# Fitting a minibinder to a carboxymuconolactone decarboxylase-like protein

The binder covers a surface of helices and loops, where aromatic side chains lie among polar ones, on a bacterial carboxymuconolactone decarboxylase-like domain-containing protein. All structures and outcomes here are computed, not measured, and real binding may differ.

Target: MSQRINAFAIGNKAVNALHNMGFQVQNSSLDNSFLELIYFRVSQMNGCAFCLDMHSKELRAKGETEQRIFLVSAWRECSFYTDKEKAGLLWAETLTALSGKEVNDEIYSQVSHHFSETEMVDLTMAVIAINSYNRINIAFGADVGAYQVSEKA

Starting binder, 77 residues: GKSFEQRLQDFQESIEAMQDFMRKNPERAKPIAEAMPIILMWAFLVGGDHDDYVRKQFPGDPAAQELIALIRKIKAR

Folding the sequences together gives this model.
Amino acid sequence: MSQRINAFAIGNKAVNALHNMGFQVQNSSLDNSFLELIYFRVSQMNGCAFCLDMHSKELRAKGETEQRIFLVSAWRECSFYTDKEKAGLLWAETLTALSGKEVNDEIYSQVSHHFSETEMVDLTMAVIAINSYNRINIAFGADVGAYQVSEKA
Amino acid sequence: GKSFEQRLQDFQESIEAMQDFMRKNPERAKPIAEAMPIILMWAFLVGGDHDDYVRKQFPGDPAAQELIALIRKIKAR
């Protein structure tokens, strides 16, 4: 599928505001490897091929194992994610698949035990950001497969 | 080093400069414009250096060299 509108190139002010939000999250107190795992899982749920290509490659570059990448959709059954990672994955899944569901006190309690108030808001905003980027890339048909991890000099 | 607020402002100005450059150079900058999803998501969600990505992706491209110079001038302020 060829790209439709190039939403990132046309200078749309609302899209640029989304980039500012992403920059804030990327510079938050949350661990960047943890954020990449969240981005990857949300991208699986939304079926964003562009984002799956990017975030799987970034996970591998950060030392993530193939096992953890391949099995993250079944994280509940696995012993090789930390309790904090499982809490983040639960939150990301809950906020991504909200239709007809509640964010009840039991879910909130399970998640918030692992995060400070600031981290909880930052995690929520990270989930919103990746969902927004997934939707833009899906809606406008971003080309897939060309992403390459850059070595930082 | 720069404060977080200064880095955020440089980032915002870099995005706008890239978008303006593409608007002013539609034929020369077309390959870079097509890579904008990668370039910007690299910077925003991964924390990568977007002028370094442009340099590596478009080696020897005169339009890329001009854009990198614009971004680096913003960052050097």

Each mutant is made from, and compared with, the best design so far, called the parent.

## 1. R7T

Binder Arg7, in helix 1, hydrogen-bonds to target Asn27. Does R7T compromise binding?

Prediction: Yes, severely. The mutant cannot be placed reliably on the target. Threonine's weak preference for helices may contribute, but there are no dependable contacts to explain the result.

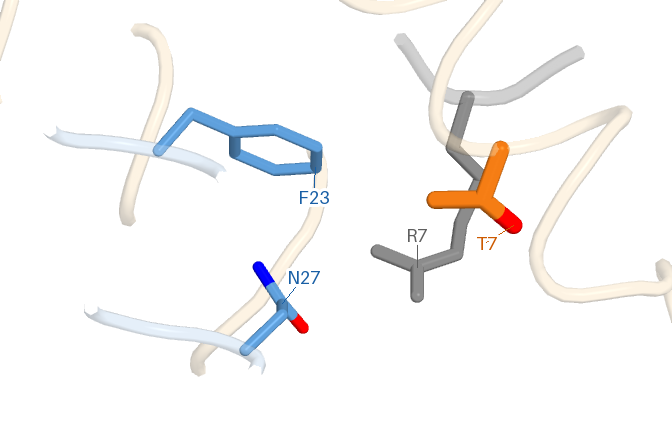
R7T, with the old side chain gray, the new one orange, and target Phe23 and Asn27 blue. In every panel, a dashed line is a polar contact in that particular model; the text counts only contacts that most of the models share.

## 2. L8P

Binder Leu8, in helix 1, rests against target Phe23. True or false: L8P changes binding very little?

Prediction: False; binding deteriorates sharply. No trustworthy bound arrangement emerges. Proline lacks a backbone amide hydrogen and probably disrupts the helix.

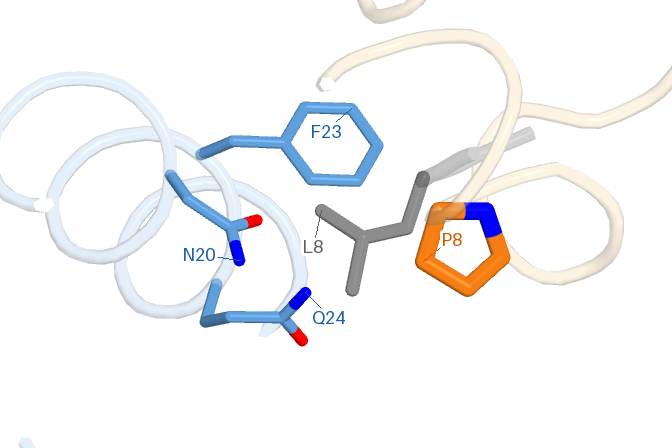
L8P beside target Asn20, Phe23 and Gln24.

## 3. D52H

Binder Asp52, in helix 3, hydrogen-bonds to target Ser150. How does D52H alter the interaction?

Prediction: It is greatly diminished. The binder's position becomes uncertain, so losing that bond or the negative charge is only a possible cause.

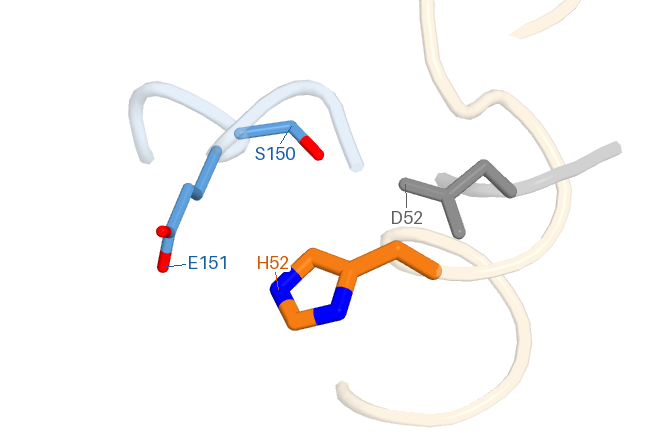
D52H, laid onto the parent's pose, near target Ser150 and Glu151.

## 4. F44A

Binder Phe44, in helix 2, touches target His19, Gly22 and Tyr133. How does F44A change affinity?

Prediction: It probably raises it substantially, and this mutant becomes the parent. Ala44 still touches target His19 and gains a backbone-to-backbone hydrogen bond with Phe23. Removing the ring likely lets the helices sit closer.

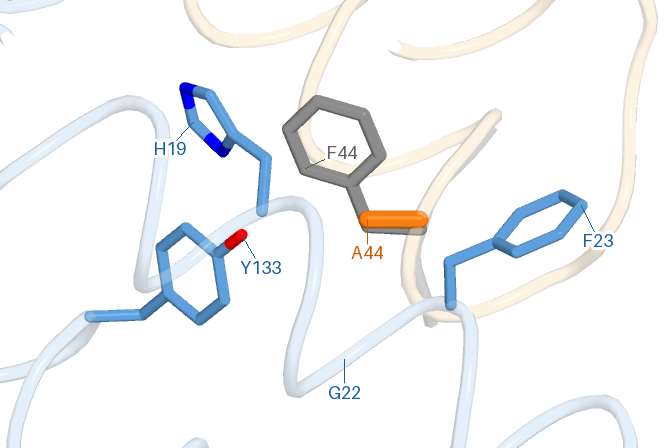
F44A among target His19, Gly22, Phe23 and Tyr133.

## 5. A44L

Binder Ala44 now meets target His19 and the Phe23 backbone. Is the A44L mutant a better binder than the parent?

Prediction: No, it is much poorer. Leucine touches target His19, Phe23 and Tyr133, but the backbone bond disappears, and binder Leu45 loses target Tyr133. Bulk seems to prop the helices apart.

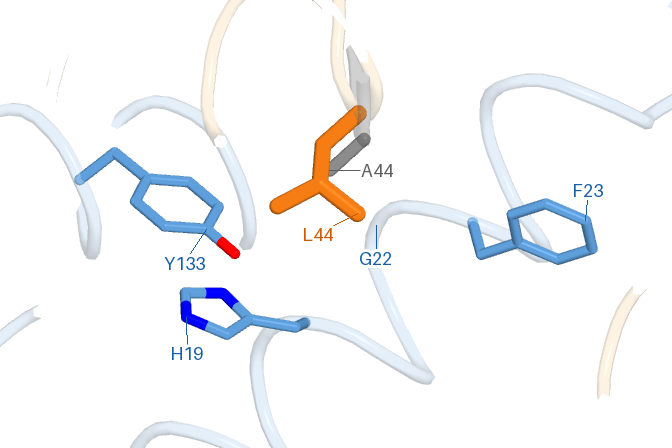
A44L among target His19, Gly22, Phe23 and Tyr133.

## 6. I15L

Binder Ile15, in helix 1, leans on target His19. Does I15L compromise binding?

Prediction: Yes, it does. Leucine keeps target His19 and adds Asn16, so the contacts do not explain the decline.

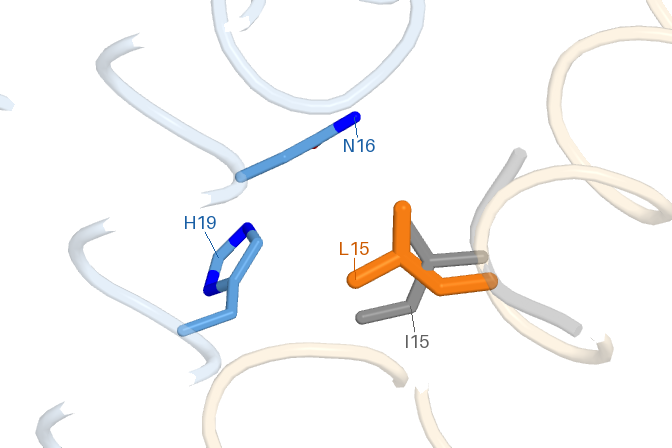
I15L beside target Asn16 and His19.

## 7. V46R

Binder Val46, in helix 2, touches target Glu58. True or false: V46R makes little difference to binding?

Prediction: False; binding deteriorates. Arginine forms salt bridges with target Glu36 and Glu58 but also approaches Lys62. Repulsion between the positive charges may outweigh the bridges.

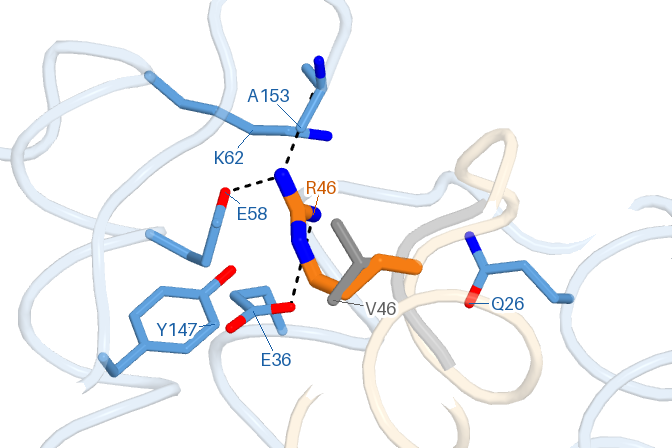
V46R near target Glu36, Glu58 and Lys62.

## 8. I38A

Binder Ile38, in helix 2, lies against target Phe50, Ala146 and Tyr147. How does I38A alter the interaction?

Prediction: It is enhanced, and the edit is kept. Ala38 touches only target Tyr147, while binder Tyr53 gains a hydrogen bond to the backbone of target Gln148. The smaller side chain may let that target loop settle against helix 3.

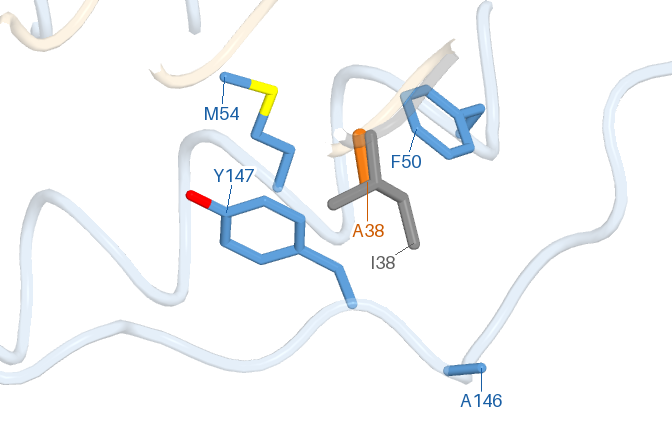
I38A beside target Phe50, Ala146 and Tyr147.

## 9. W42K

In this parent, binder Trp42 in helix 2 contacts target Ser150 and Lys152. How does W42K change affinity?

Prediction: It probably raises it, giving a new parent. Lys42 forms a salt bridge with target Glu58 and touches Tyr147, while the backbone of binder Gly47 bonds to target Gln26. Charge pairing plausibly helps.

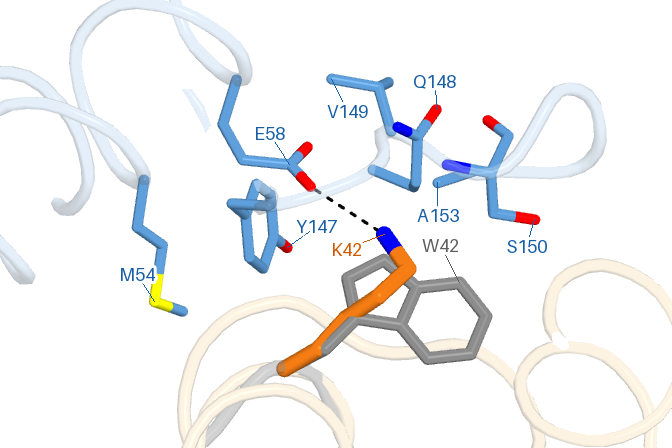
W42K near target Glu58, Tyr147 and Ser150.

## 10. A44S

Binder Ala44 touches target His19, and its backbone bonds to Phe23 and Gln26. Does A44S make a better binder?

Prediction: No, they are on par, and alanine stays. Serine preserves those contacts and adds hydrogen bonds to target Tyr133 and the His19 backbone. These may merely repay the cost of burying a hydroxyl.

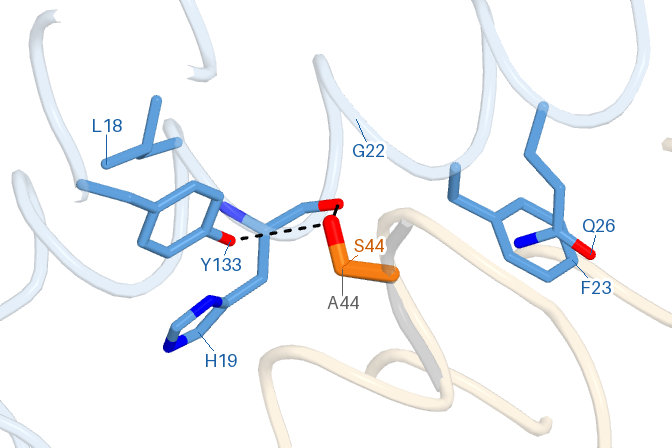
A44S among target His19, Phe23, Gln26 and Tyr133.

## 11. F11Y

Binder Phe11, in helix 1, nestles against target His19 and Phe23. Does F11Y compromise binding?

Prediction: No, it roughly matches the parent, which is retained. Tyrosine keeps both contacts and bonds to the backbone of target His19, while binder Arg7 loses its bond to target Asn27. The shared ring probably does most of the work.

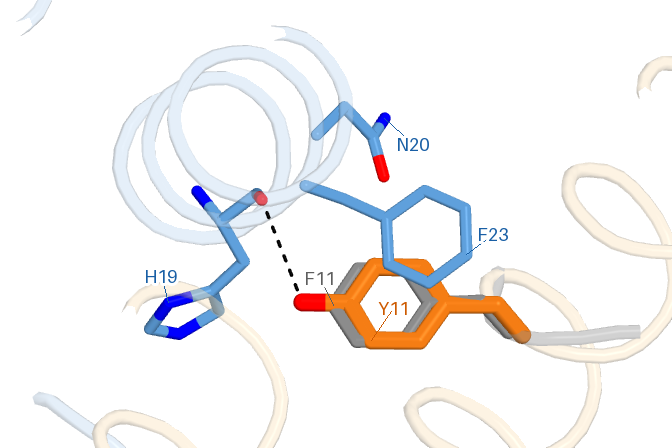
F11Y beside target His19, Asn20 and Phe23.

## 12. L45W

Binder Leu45, in helix 2, sits against target Tyr39 and Tyr133. True or false: L45W hardly changes binding?

Prediction: False; binding deteriorates greatly. Tryptophan keeps both tyrosines and reaches target Gly22, Ala129 and Ile130. These extra neighbours may reflect crowding more than a good fit.

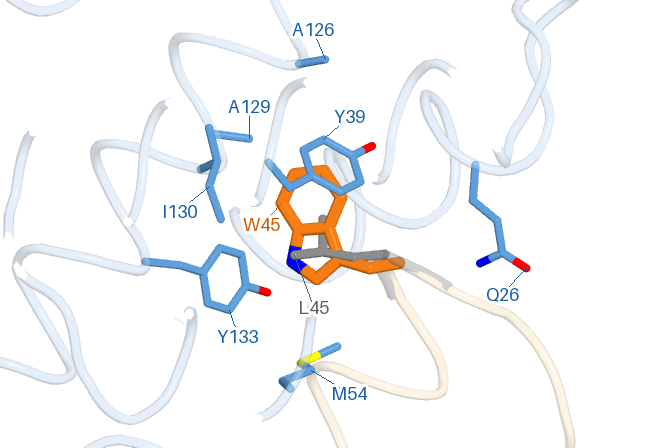
L45W among target Tyr39, Ala129, Ile130 and Tyr133.

## 13. R7V

Binder Arg7 still hydrogen-bonds to target Asn27. How does R7V alter the interaction?

Prediction: It is essentially unaltered, and arginine stays. Valine touches target Phe23 instead, so the bond appears dispensable in this parent. Why the similarly shaped threonine fares so badly in the starting design remains unclear.

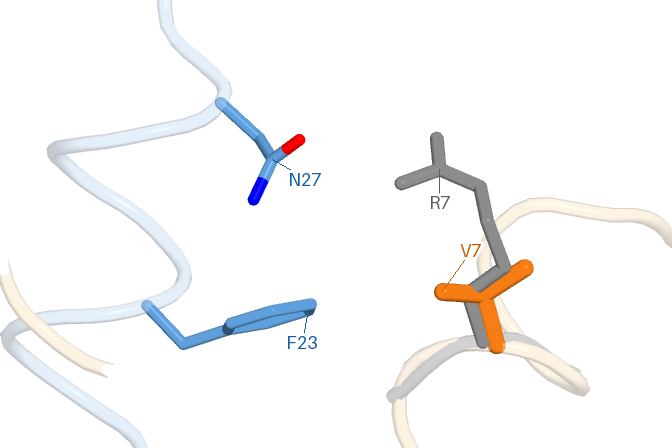
R7V beside target Phe23 and Asn27.

## 14. A44I

Binder Ala44 meets target His19 and bonds through its backbone to Phe23 and Gln26. How does A44I change affinity?

Prediction: It probably lowers it. Isoleucine touches target His19, Gly22 and Tyr133 but forfeits the Phe23 bond, and binder Gly47 loses target Gln26. Again, bulk seems to prevent a close approach.

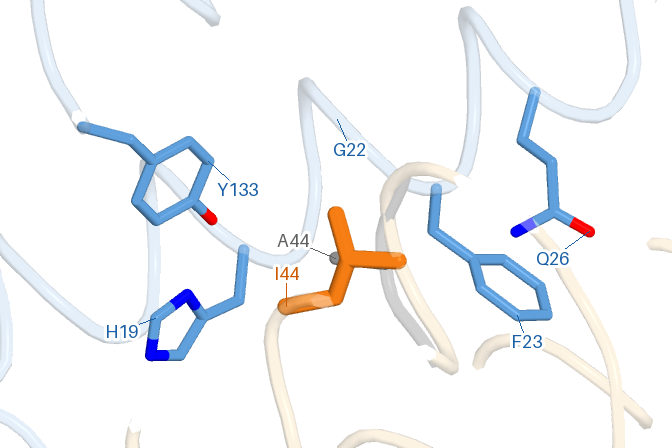
A44I among target His19, Gly22, Phe23, Gln26 and Tyr133.

## 15. G47L

Binder Gly47, in a loop, bonds through its backbone to target Gln26. Is the G47L mutant the better binder?

Prediction: No, it is poorer. Leucine touches target Gln26 without the hydrogen bond. Glycine's flexibility may be what lets the loop make that bond.

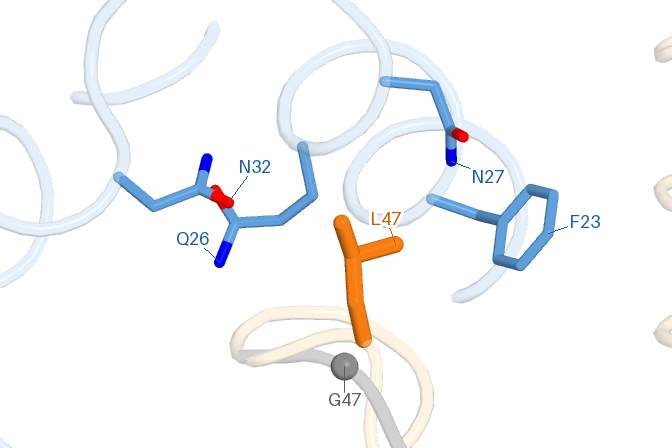
G47L near target Phe23, Gln26 and Asn27.

## 16. L8R

Binder Leu8 still rests on target Phe23. Does L8R compromise binding?

Prediction: No, it about matches the parent, and leucine stays. Arginine keeps target Phe23 and bonds to Asn20, which binder Gln12 stops touching. Its long stem likely stands in for leucine and, unlike proline, suits a helix.

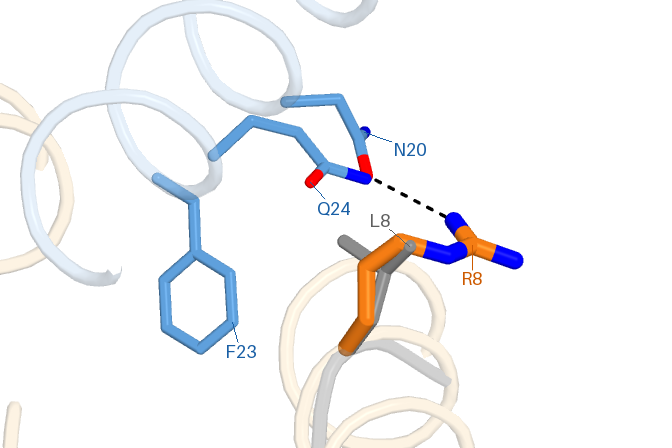
L8R beside target Asn20, Phe23 and Gln24.

## 17. V46L

Binder Val46 contacts only target Glu58. True or false: V46L changes binding very little?

Prediction: True, and valine stays. Leucine adds target Glu36, Tyr39, Met54 and His55, but binder Lys42 loses its salt bridge and binder Tyr53 its bond to target Gln148. Gains and losses may cancel.

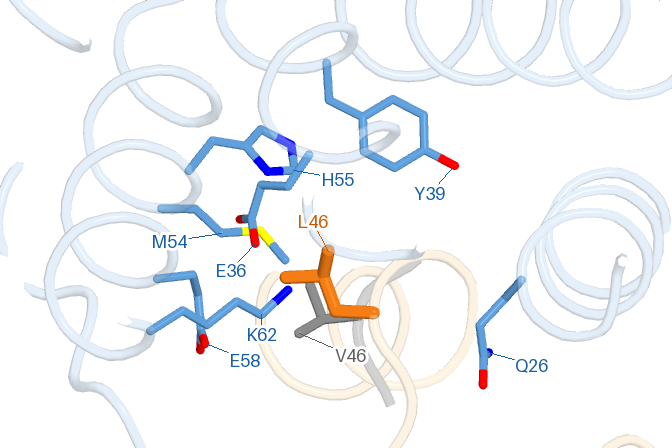
V46L among target Glu36, Tyr39, Met54, His55 and Glu58.

## What this target wants

The best design combines F44A, I38A and W42K, and is predicted to bind far better than the start.

Final binder: GKSFEQRLQDFQESIEAMQDFMRKNPERAKPIAEAMPAILMKAALVGGDHDDYVRKQFPGDPAAQELIALIRKIKAR

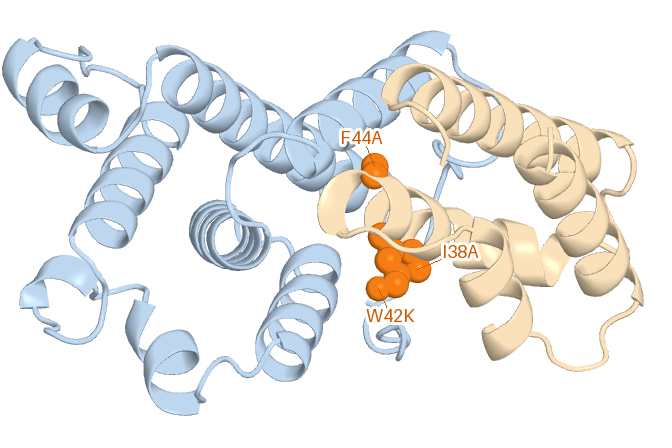
The final complex, with the target pale blue, the binder pale orange and the edited side chains as orange spheres.

The predictions favor an intact binder helix 1, with Phe4, Leu8, Phe11 and Ile15 covering the patch around target His19 and Phe23. Binder position 8 accepts leucine or arginine, 11 accepts phenylalanine or tyrosine, and 15 prefers isoleucine to leucine. In helix 2, nonpolar Met36, Pro37, Leu40 and Met41 cover the area around target Phe8 and Phe50, though no mutant tests them.

The predictions also favor a small side chain at binder position 44, alanine over isoleucine at 38, and lysine at 42, facing target Glu58. Binder position 45 suits leucine, 46 valine or leucine, and 47 glycine.

They argue against bulk at binder position 44, tryptophan at 45, arginine at 46, leucine at 47 and, at least in the starting design, threonine at 7, proline at 8 and histidine at 52. On this surface, leaving room for backbone hydrogen bonds appears more useful than adding side-chain contacts.